# Mutating a nanobody against a Mutator family transposase

The target was a Mutator family transposase from Mycobacteriaceae, possibly a single domain of it.

Target sequence: MIELSEQTIIDQLVLRLMGRYPTISESTVSSVVRDVHSRYDGRPLRDFVPLFVERHAKSELEKLTATTV

Starting nanobody sequence: EVQLVESGGGLVQAGGFLRLSCELRGSISDNPEVAWFRQAPGKEREFVAGMAWSTYYAEFVKGRFTISRDNAKSTVYLQMSSLKPEDTAIYFCARISEDDPDSLGYSDDYWGRGTQVTVSS

The predicted pose of the binder on its target:
Amino acid sequence: MIELSEQTIIDQLVLRLMGRYPTISESTVSSVVRDVHSRYDGRPLRDFVPLFVERHAKSELEKLTATTV
Amino acid sequence: EVQLVESGGGLVQAGGFLRLSCELRGSISDNPEVAWFRQAPGKEREFVAGMAWSTYYAEFVKGRFTISRDNAKSTVYLQMSSLKPEDTAIYFCARISEDDPDSLGYSDDYWGRGTQVTVSS
């Protein structure tokens, strides 16, 4: 029920991050987002989860762009 | 130090519209993450909408509210439409802390005073 709405938000985040980091493959962006998202599986307060997933996923993707130079 | 000043609350009829403003005053180095919360009498404060790089909304919003930002005015807005009596609450804006992965990630030092929204049926 609520998890379907949350998952839709996360799916849209992947698309936005692909646009922000065009040099990183879809599979890599999706994998990073999925891994970060799973860190919150036990959290009772869900409304902030997508915001924290965005923050941490962007941080991870920035590291990938920095190391490949 | 940043201060948050909410405004735009008031009394409206069900189905009505309001735009809340959250002005960020003080030293602003970038566009901090800001969220709107609300608290109805006898209930805990609950998340309404957040603005970071993207925008996020609580499930009960269901497209009725839109968060936006005007950087020239250092102001974050909450455009509310299709208001219902159950939206009656004090609405607060707050800066969201960037630090703790195990917490809600908001700063107690950066809450506004709140603005009352009352929706009559």
């Amino acid at each position: 029920m609520i998890e379907l709405s949350e998952q839709t938000i996360i799916d849209q985040l992947v698309l936005r991050l692909m646009g922000r980091y065009p040099t990183i493959s879809e599979s890599t962006v999706s994998s990073v987002v999925r891994d970060v998202h799973s860190r919150y599986d036990g959290r009772p307060l869900r409304d902030f989860v997508p915001l924290f997933v965005e923050r941490h996923a962007k941080s991870e993707l920035e590291k990938l762009t920095a190391t490949t130079v | 130090e940043v201060q948050l000043v909410e405004s735009g609350g008031g009394l409206v009829q069900a189905g009505g519209f309001l735009r809340l403003s959250c002005e960020l005053r003080g030293s602003i180095s970038d566009n901090p993450e800001v969220a709107w919360f609300r608290q109805a009498p006898g209930k805990e404060r609950e998340f309404v909408a957040g603005m970071a790089w993207s925008t996020y909304y609580a499930e009960f919003v269901k497209g009725r509210f839109t968060i936006s930002r005007d950087n020239a005015k250092s102001t974050v807005y909450l455009q509310m439409s299709s208001l219902k009596p159950e939206d009656t609450a004090i609405y607060f804006c707050a800066r969201i802390s960037e630090d703790d992965p195990d917490s809600l990630g908001y700063s107690d030092d950066y809450w506004g005073r709140g603005t009352q929204v009352t929706v009559s049926s």

All structures and binding outcomes described here were computational predictions, and none was measured.

## Design 1: Pro101→Asp

Pro101→Asp, in the binder's CDR3 (numbering is sequential along each chain), was predicted to be neutral. The proline had only grazed target Tyr40 and Arg43, so there was probably little to lose, although the mutant could not be placed reliably. The starting nanobody remained the template, the best design so far and the base for the next mutations.

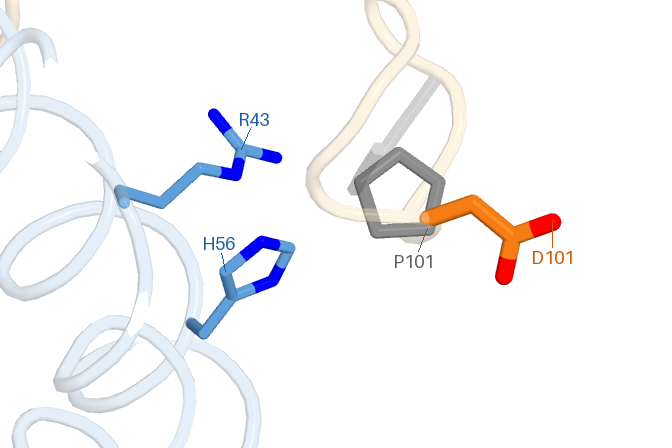
Pro101→Asp near target Arg43 and His56, with the old side chain gray, the new one orange and target residues blue. Only one of the repeated predictions is pictured each time, with dashes for its possible hydrogen bonds; the text follows the consensus of the predictions, so the two can differ.

## Design 2: Ser54→Arg, Asp102→Lys, Ser103→Arg, Leu104→Phe

Together, these mutations were predicted to be deleterious and were dropped. In the template, Ser54 hydrogen-bonded to target Arg16 and Glu54, Asp102 formed a salt bridge with target Arg43, and Leu104 lay against target Phe48. The new binding geometry was uncertain, but positive charges beside two target arginines may have caused repulsion.

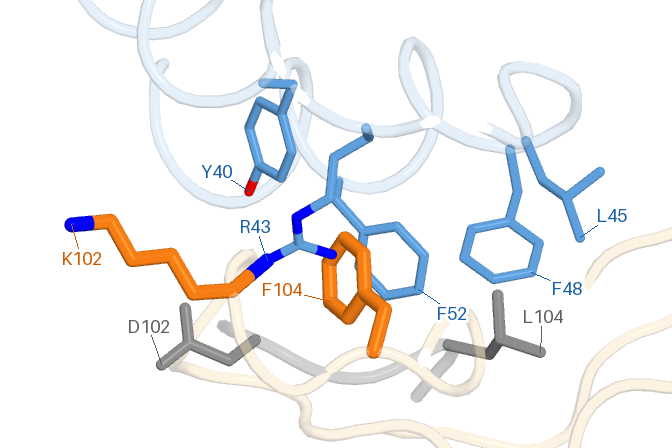
Leu104→Phe and Asp102→Lys with target Tyr40, Arg43, Leu45, Phe48 and Phe52.

## Design 3: Tyr56→Trp

The prediction for Tyr56→Trp was deleterious, so the template stood. This CDR2 tyrosine had nestled against target Ile9, Pro50, Leu51 and Glu54 while hydrogen-bonding to that glutamate. Tryptophan, bulkier and without a hydroxyl, plausibly fitted less well, though its contacts were unresolved.

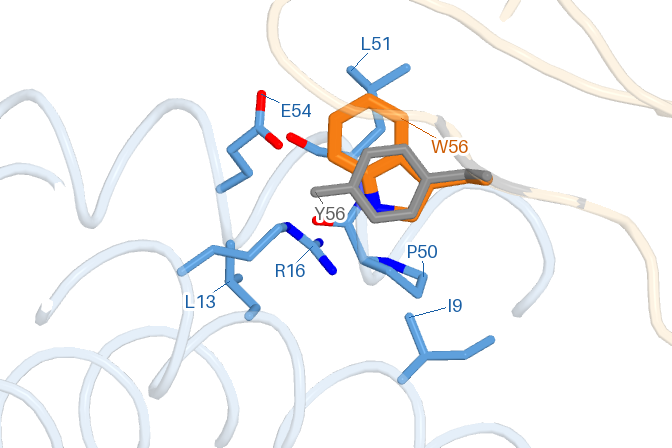
Tyr56→Trp overlaid on the template's pose, with target Ile9, Pro50, Leu51 and Glu54.

## Design 4: Glu33→Lys, Ser54→Glu, Ile96→Val, Ser97→Val

This set was predicted to be deleterious and was discarded. Binder Glu33, in CDR1, had formed a salt bridge with target Arg55, which binder Ser97 only brushed, and binder Ile96 had touched target Leu51. No dependable model emerged, but lysine near target Arg55 and glutamate near target Glu54 would each bring like charges together.

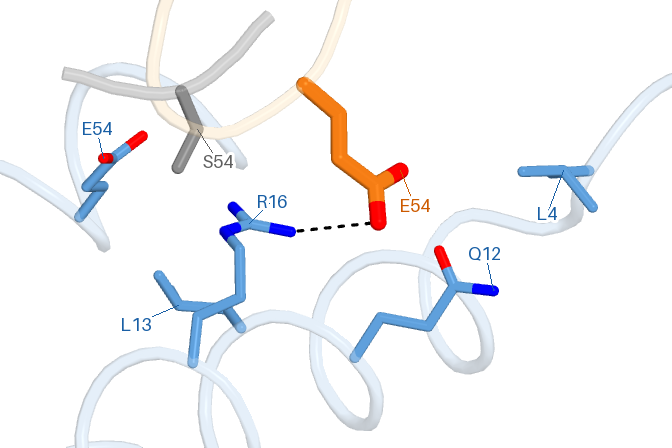
Ser54→Glu with target Gln12, Leu13, Arg16 and Glu54.

## Design 5: Ala52→Asn, Trp53→Tyr

A deleterious effect was predicted for this CDR2 pair, leaving the template unchanged. Binder Ala52 had rested on target Leu51, and binder Trp53 had spread across target Arg16, Leu17, Arg20, Glu54 and Lys58. A smaller ring might have covered that surface less well, but the mutant's placement was uncertain and neither mutation was tested alone.

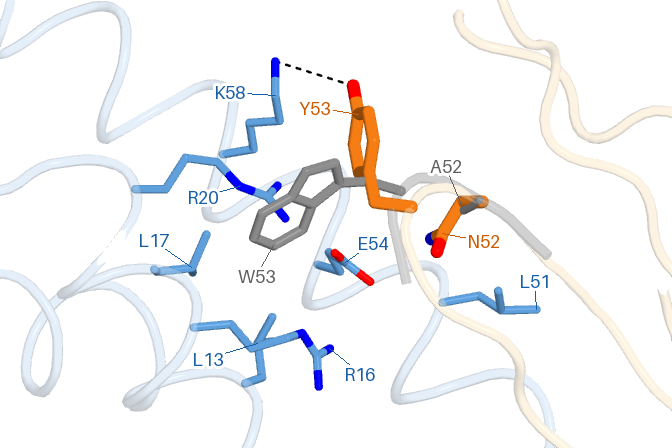
Trp53→Tyr and Ala52→Asn with target Arg16, Leu17, Arg20, Leu51, Glu54 and Lys58.

## Design 6: Ile96→Pro

Ile96→Pro in CDR3 was predicted to be neutral and was not kept. The nanobody shifted, and position 96 traded target Leu51 for the rings of Phe48 and Phe52. Gains elsewhere included a hydrogen bond from binder Asn31 to target Arg55, while binder Trp53 and Tyr56 lost their packing with target Arg16 and Pro50, respectively. Gains and losses apparently cancelled.

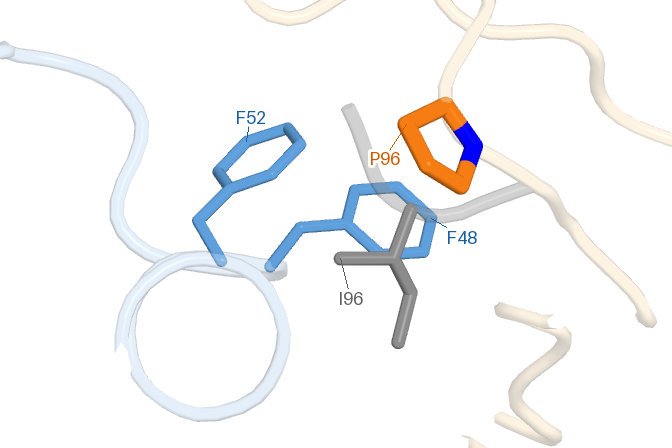
Ile96→Pro with target Phe48 and Phe52, the old binder overlaid on the new pose.

## Design 7: Tyr56→Ala

Tyr56→Ala was predicted to be deleterious, and the template kept its tyrosine. The mutant's contacts could not be assigned, but a methyl group could hardly replace the ring against target Ile9, Pro50 and Leu51, or the hydrogen bond to target Glu54. Taken with the tryptophan result, this suggested a need for tyrosine's particular shape or hydroxyl.

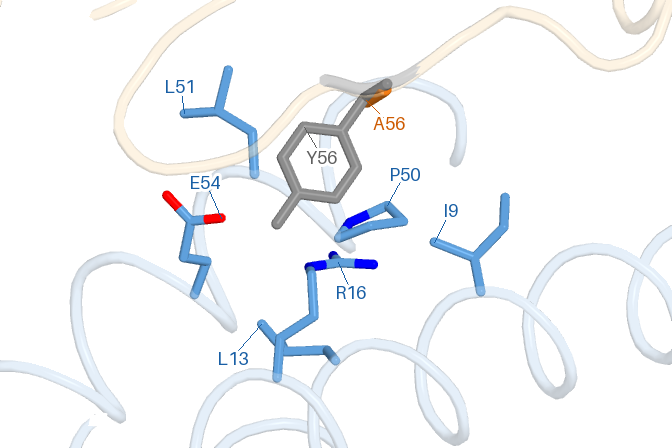
Tyr56→Ala overlaid on the template's pose, with target Ile9, Pro50, Leu51 and Glu54.

## Design 8: Glu59→Ala, Ser97→Asp, Pro101→Lys, Asp102→Asn

The predicted effect of these mutations was neutral, so the template stayed. They removed the Glu59 side chain that had hydrogen-bonded to target Ser5 and the Asp102 charge that had paired with target Arg43. Those contacts may have been dispensable, though without a trustworthy structure, compensation could not be excluded.

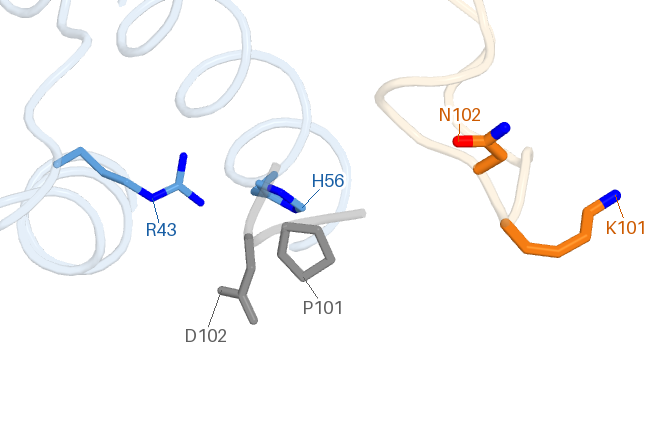
Pro101→Lys and Asp102→Asn overlaid on the template's pose, with target Arg43 and His56.

## Design 9: Ala52→Lys, Asp99→Gln, Asp102→Gln, Leu104→Phe

This combination was predicted to be deleterious and was set aside. Its geometry was unresolved, but a long, charged lysine may have fitted poorly where binder Ala52 met target Leu51. Leu104→Phe, beside target Phe48, had now appeared in two unfavorable designs, each of which also removed the binder's salt bridge to target Arg43, so its own effect was unknown.

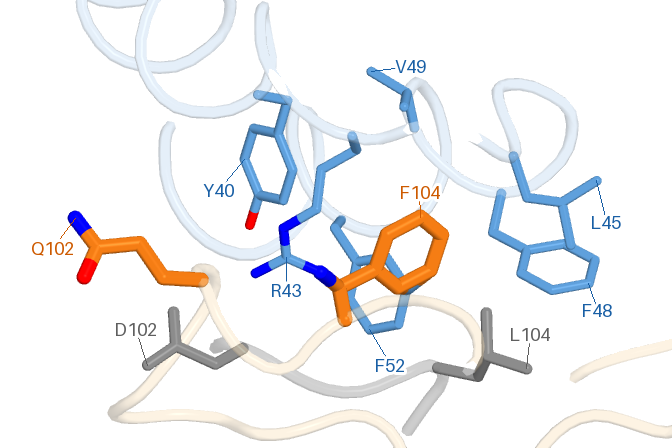
Leu104→Phe and Asp102→Gln with target Tyr40, Arg43, Leu45, Phe48 and Phe52.

## Design 10: Gly105→Asn

Gly105→Asn in CDR3 was predicted to be neutral. Glycine had made no lasting contact, whereas asparagine reached target Leu45. A polar amide against a hydrophobic side chain probably offered little, and the template was retained.

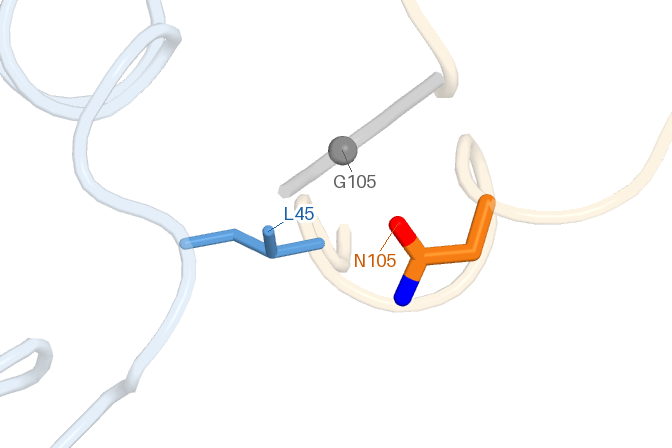
Gly105→Asn with target Leu45, the old binder overlaid on the new pose.

## Design 11: Ala52→Asn, Ile96→Pro, Gly105→Ser, Asp109→Tyr

Together, these mutations were predicted to be strongly beneficial, and the design became the template. Binder Asn52 kept alanine's contact with target Leu51 and added a hydrogen bond to its backbone. In CDR3, Pro96 met target Phe48 and Phe52, and Tyr109 reached Phe48 where aspartate had had no steady partner. Binder Ser105, like the glycine, made no stable contact.

The nanobody also shifted: its Glu33 settled against target Phe48, Leu51 and Phe52, while its Trp53 left target Arg16, Leu17 and Arg20. Fuller burial of the hydrophobic patch around target Phe48 was a plausible explanation. No single mutation could take the credit, and Ile96→Pro alone had been neutral.

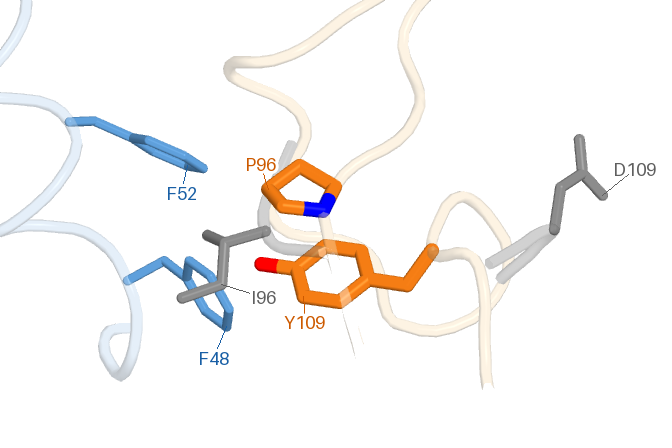
Ile96→Pro and Asp109→Tyr with target Phe48 and Phe52, the old binder overlaid on the new pose.

## Design 12: Trp53→Tyr, Pro101→Asp

This pair was predicted to be beneficial, and both mutations entered the template. Binder Tyr53 lay against target Glu54, Arg55 and Lys58, as tryptophan had. Binder position 101 exchanged a backbone hydrogen bond to target Arg55 for packing and a hydrogen bond with target Tyr40. Binder Leu104 moved from target Tyr40, Arg43 and Phe52 to Pro44, and binder Tyr109 gained target Leu45.

Both mutations had appeared earlier without benefit. The shifted pose may have changed their value, since position 53 now had less surface to cover.

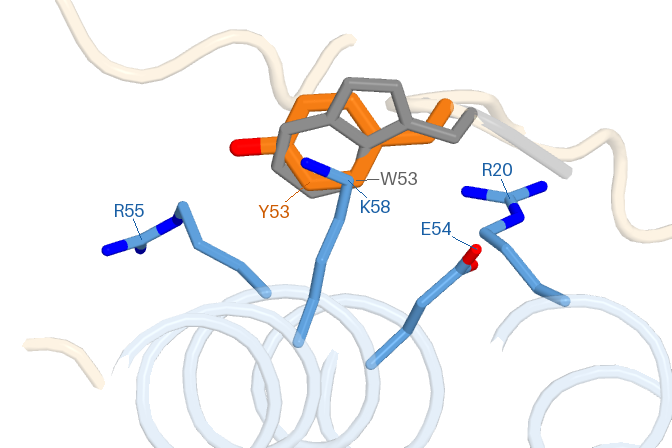
Trp53→Tyr with target Arg20, Glu54, Arg55 and Lys58.

## Design 13: Asn31→Asp, Glu33→Trp, Tyr56→Phe, Tyr109→Lys

The prediction for this set was strongly deleterious, and the template held. The mutations removed the Glu33 charge paired with target Arg55, the Tyr56 hydroxyl that by now bonded to target Arg16 and Glu54, and the Tyr109 ring against target Leu45 and Phe48. Any of these losses could have mattered, and no reliable pose was available to distinguish them.

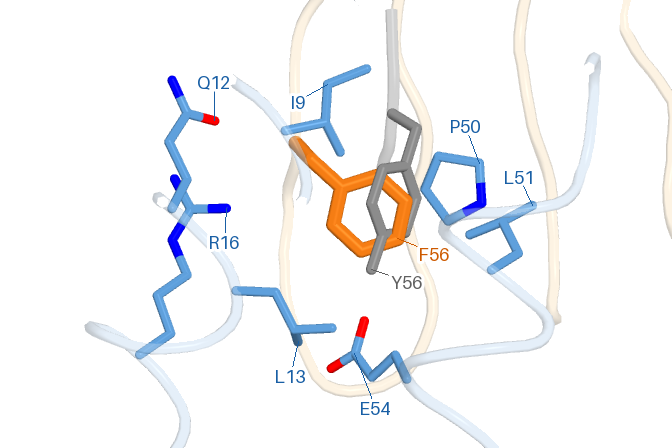
Tyr56→Phe with target Ile9, Arg16, Pro50, Leu51 and Glu54.

## Design 14: Asn52→Ser, Tyr56→Thr, Asp101→Pro, Asp102→Gly

These mutations were predicted to be strongly deleterious and were not carried forward. In the template, Asn52 bonded to the backbone of target Leu51, Asp101 to target Tyr40 and Asp102 to target Arg43. The mutant could not be positioned with confidence, but replacing these along with the binder's Tyr56 ring probably disrupted both CDR2 and CDR3 contacts.

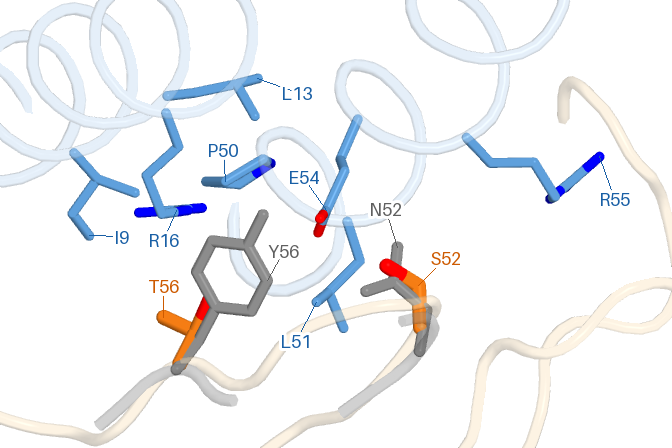
Tyr56→Thr and Asn52→Ser with target Ile9, Arg16, Pro50, Leu51, Glu54 and Arg55.

## Design 15: Tyr106→Arg

Tyr106→Arg in CDR3 was predicted to be beneficial and joined the template. Tyrosine had touched target Leu45 and hydrogen-bonded to target Asp47, whereas arginine formed a salt bridge with that aspartate. Binder Tyr109 also gained packing and a hydrogen bond with Asp47. The gain belonged to this lone mutation, and likely reflected a better charge match with the target's loop.

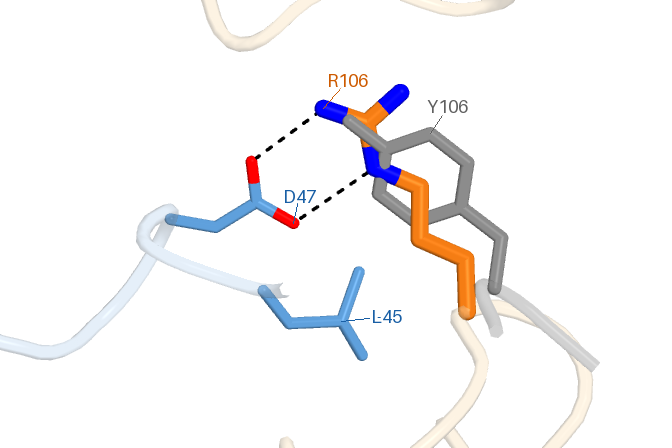
Tyr106→Arg with target Leu45 and Asp47.

## Design 16: Tyr53→Arg

Tyr53→Arg in CDR2 was predicted to be deleterious, so tyrosine stayed. Its ring had lain along target Glu54, Arg55 and Lys58, while arginine put a positive charge close to Lys58, suggesting repulsion. Binder Phe37 also lost contact with target Phe48, and binder Ser54 lost its hydrogen bond to target Arg16.

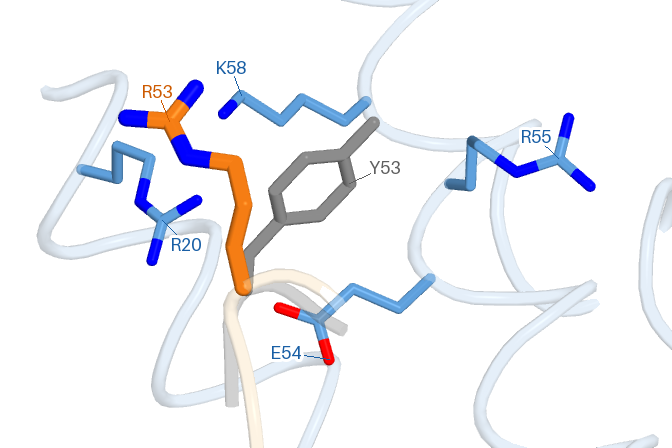
Tyr53→Arg with target Arg20, Glu54, Arg55 and Lys58.

## Design 17: Tyr56→Gly, Asp100→Thr, Asp101→Gly, Ser105→Leu

A strongly deleterious effect was predicted for this set, which was dropped. Binder Asp101 and Ser105 only skimmed the target in this template. Binder Asp100, however, hydrogen-bonded to target Tyr40 and His56, made a backbone hydrogen bond with Arg43 and touched Phe52. Replacing it and stripping away the binder's Tyr56 side chain were the likelier causes, although the new arrangement was uncertain.

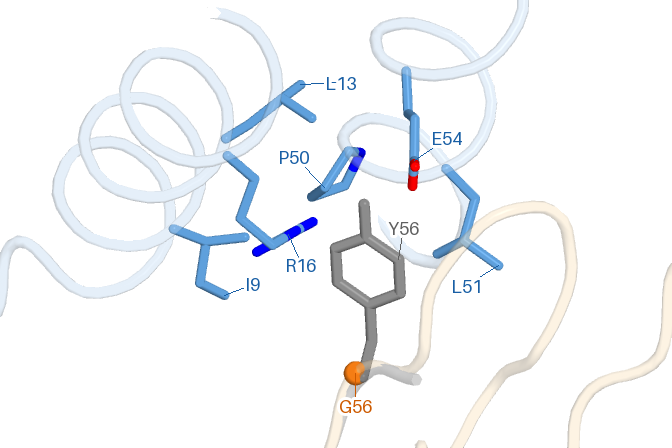
Tyr56→Gly overlaid on the template's pose, with target Ile9, Arg16, Pro50, Leu51 and Glu54.

## Design 18: Glu33→Met, Asp100→Trp

This pair was predicted to be strongly deleterious and did not replace the template. Binder Met33 preserved the packing against target Phe48, Leu51, Phe52 and Arg55 but lost the salt bridge. Binder Trp100 covered target Tyr40, Leu45, Phe48, Val49 and Phe52 but gave up aspartate's hydrogen bonds. Binder Asn31 and Pro32 also left target Arg55, and binder Asn52 lost its bond to the backbone of target Leu51. Extra hydrophobic contact apparently could not repay the polar losses.

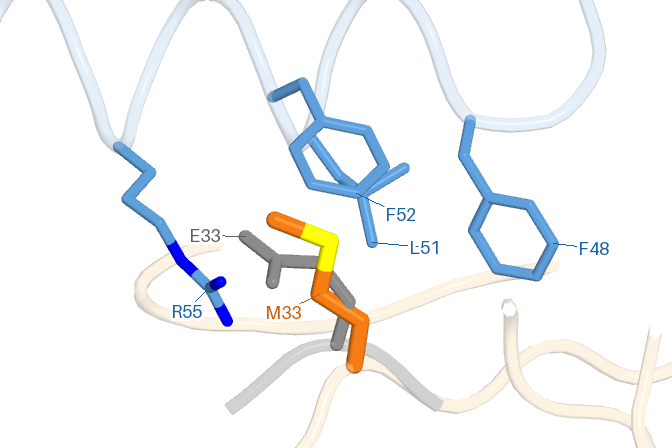
Glu33→Met with target Phe48, Leu51, Phe52 and Arg55.

## The best design and what the target favored

Design 15 was the best overall, predicted to be far better than the start, with a moderately confident interface. It carried Ala52→Asn, Trp53→Tyr, Ile96→Pro, Pro101→Asp, Gly105→Ser, Tyr106→Arg and Asp109→Tyr.

Its sequence: EVQLVESGGGLVQAGGFLRLSCELRGSISDNPEVAWFRQAPGKEREFVAGMNYSTYYAEFVKGRFTISRDNAKSTVYLQMSSLKPEDTAIYFCARPSEDDDDSLSRSDYYWGRGTQVTVSS

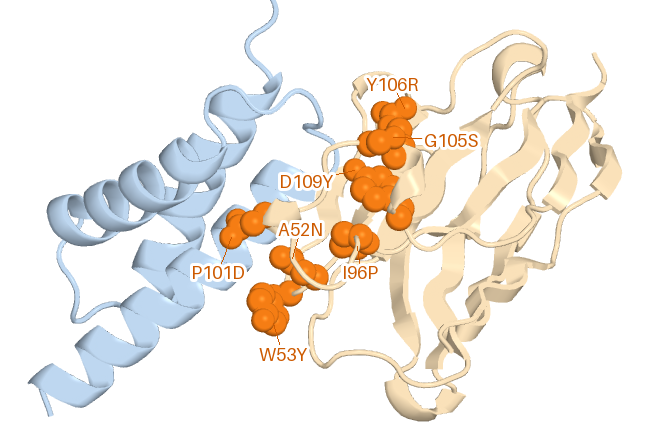
The whole final complex, with the target pale blue, the binder pale orange and side chains that differ from the start as orange spheres.

The predictions favored covering the target's hydrophobic Phe48, Leu51 and Phe52, here with binder Phe37, Pro96, Tyr109, Asn52 and Glu33. They also favored tyrosine at binder position 56, offering a ring to target Ile9, Pro50 and Leu51 and a hydroxyl to target Arg16 and Glu54. Every design that replaced it fared worse, though only tryptophan and alanine were tested alone. At binder position 53, an aromatic ring was preferred to arginine.

Around that core, the models favored matched polar partners. The clearest was binder Arg106 for target Asp47. Support came only from combined mutations for binder Glu33 opposite target Arg55, binder Asp100 opposite target Tyr40 and His56, and binder Ser54 opposite target Arg16 and Glu54. The predictions argued against replacing binder Tyr56, placing positive charge beside target Lys58, or trading the acidic residues at binder positions 33 and 100 for hydrophobic bulk.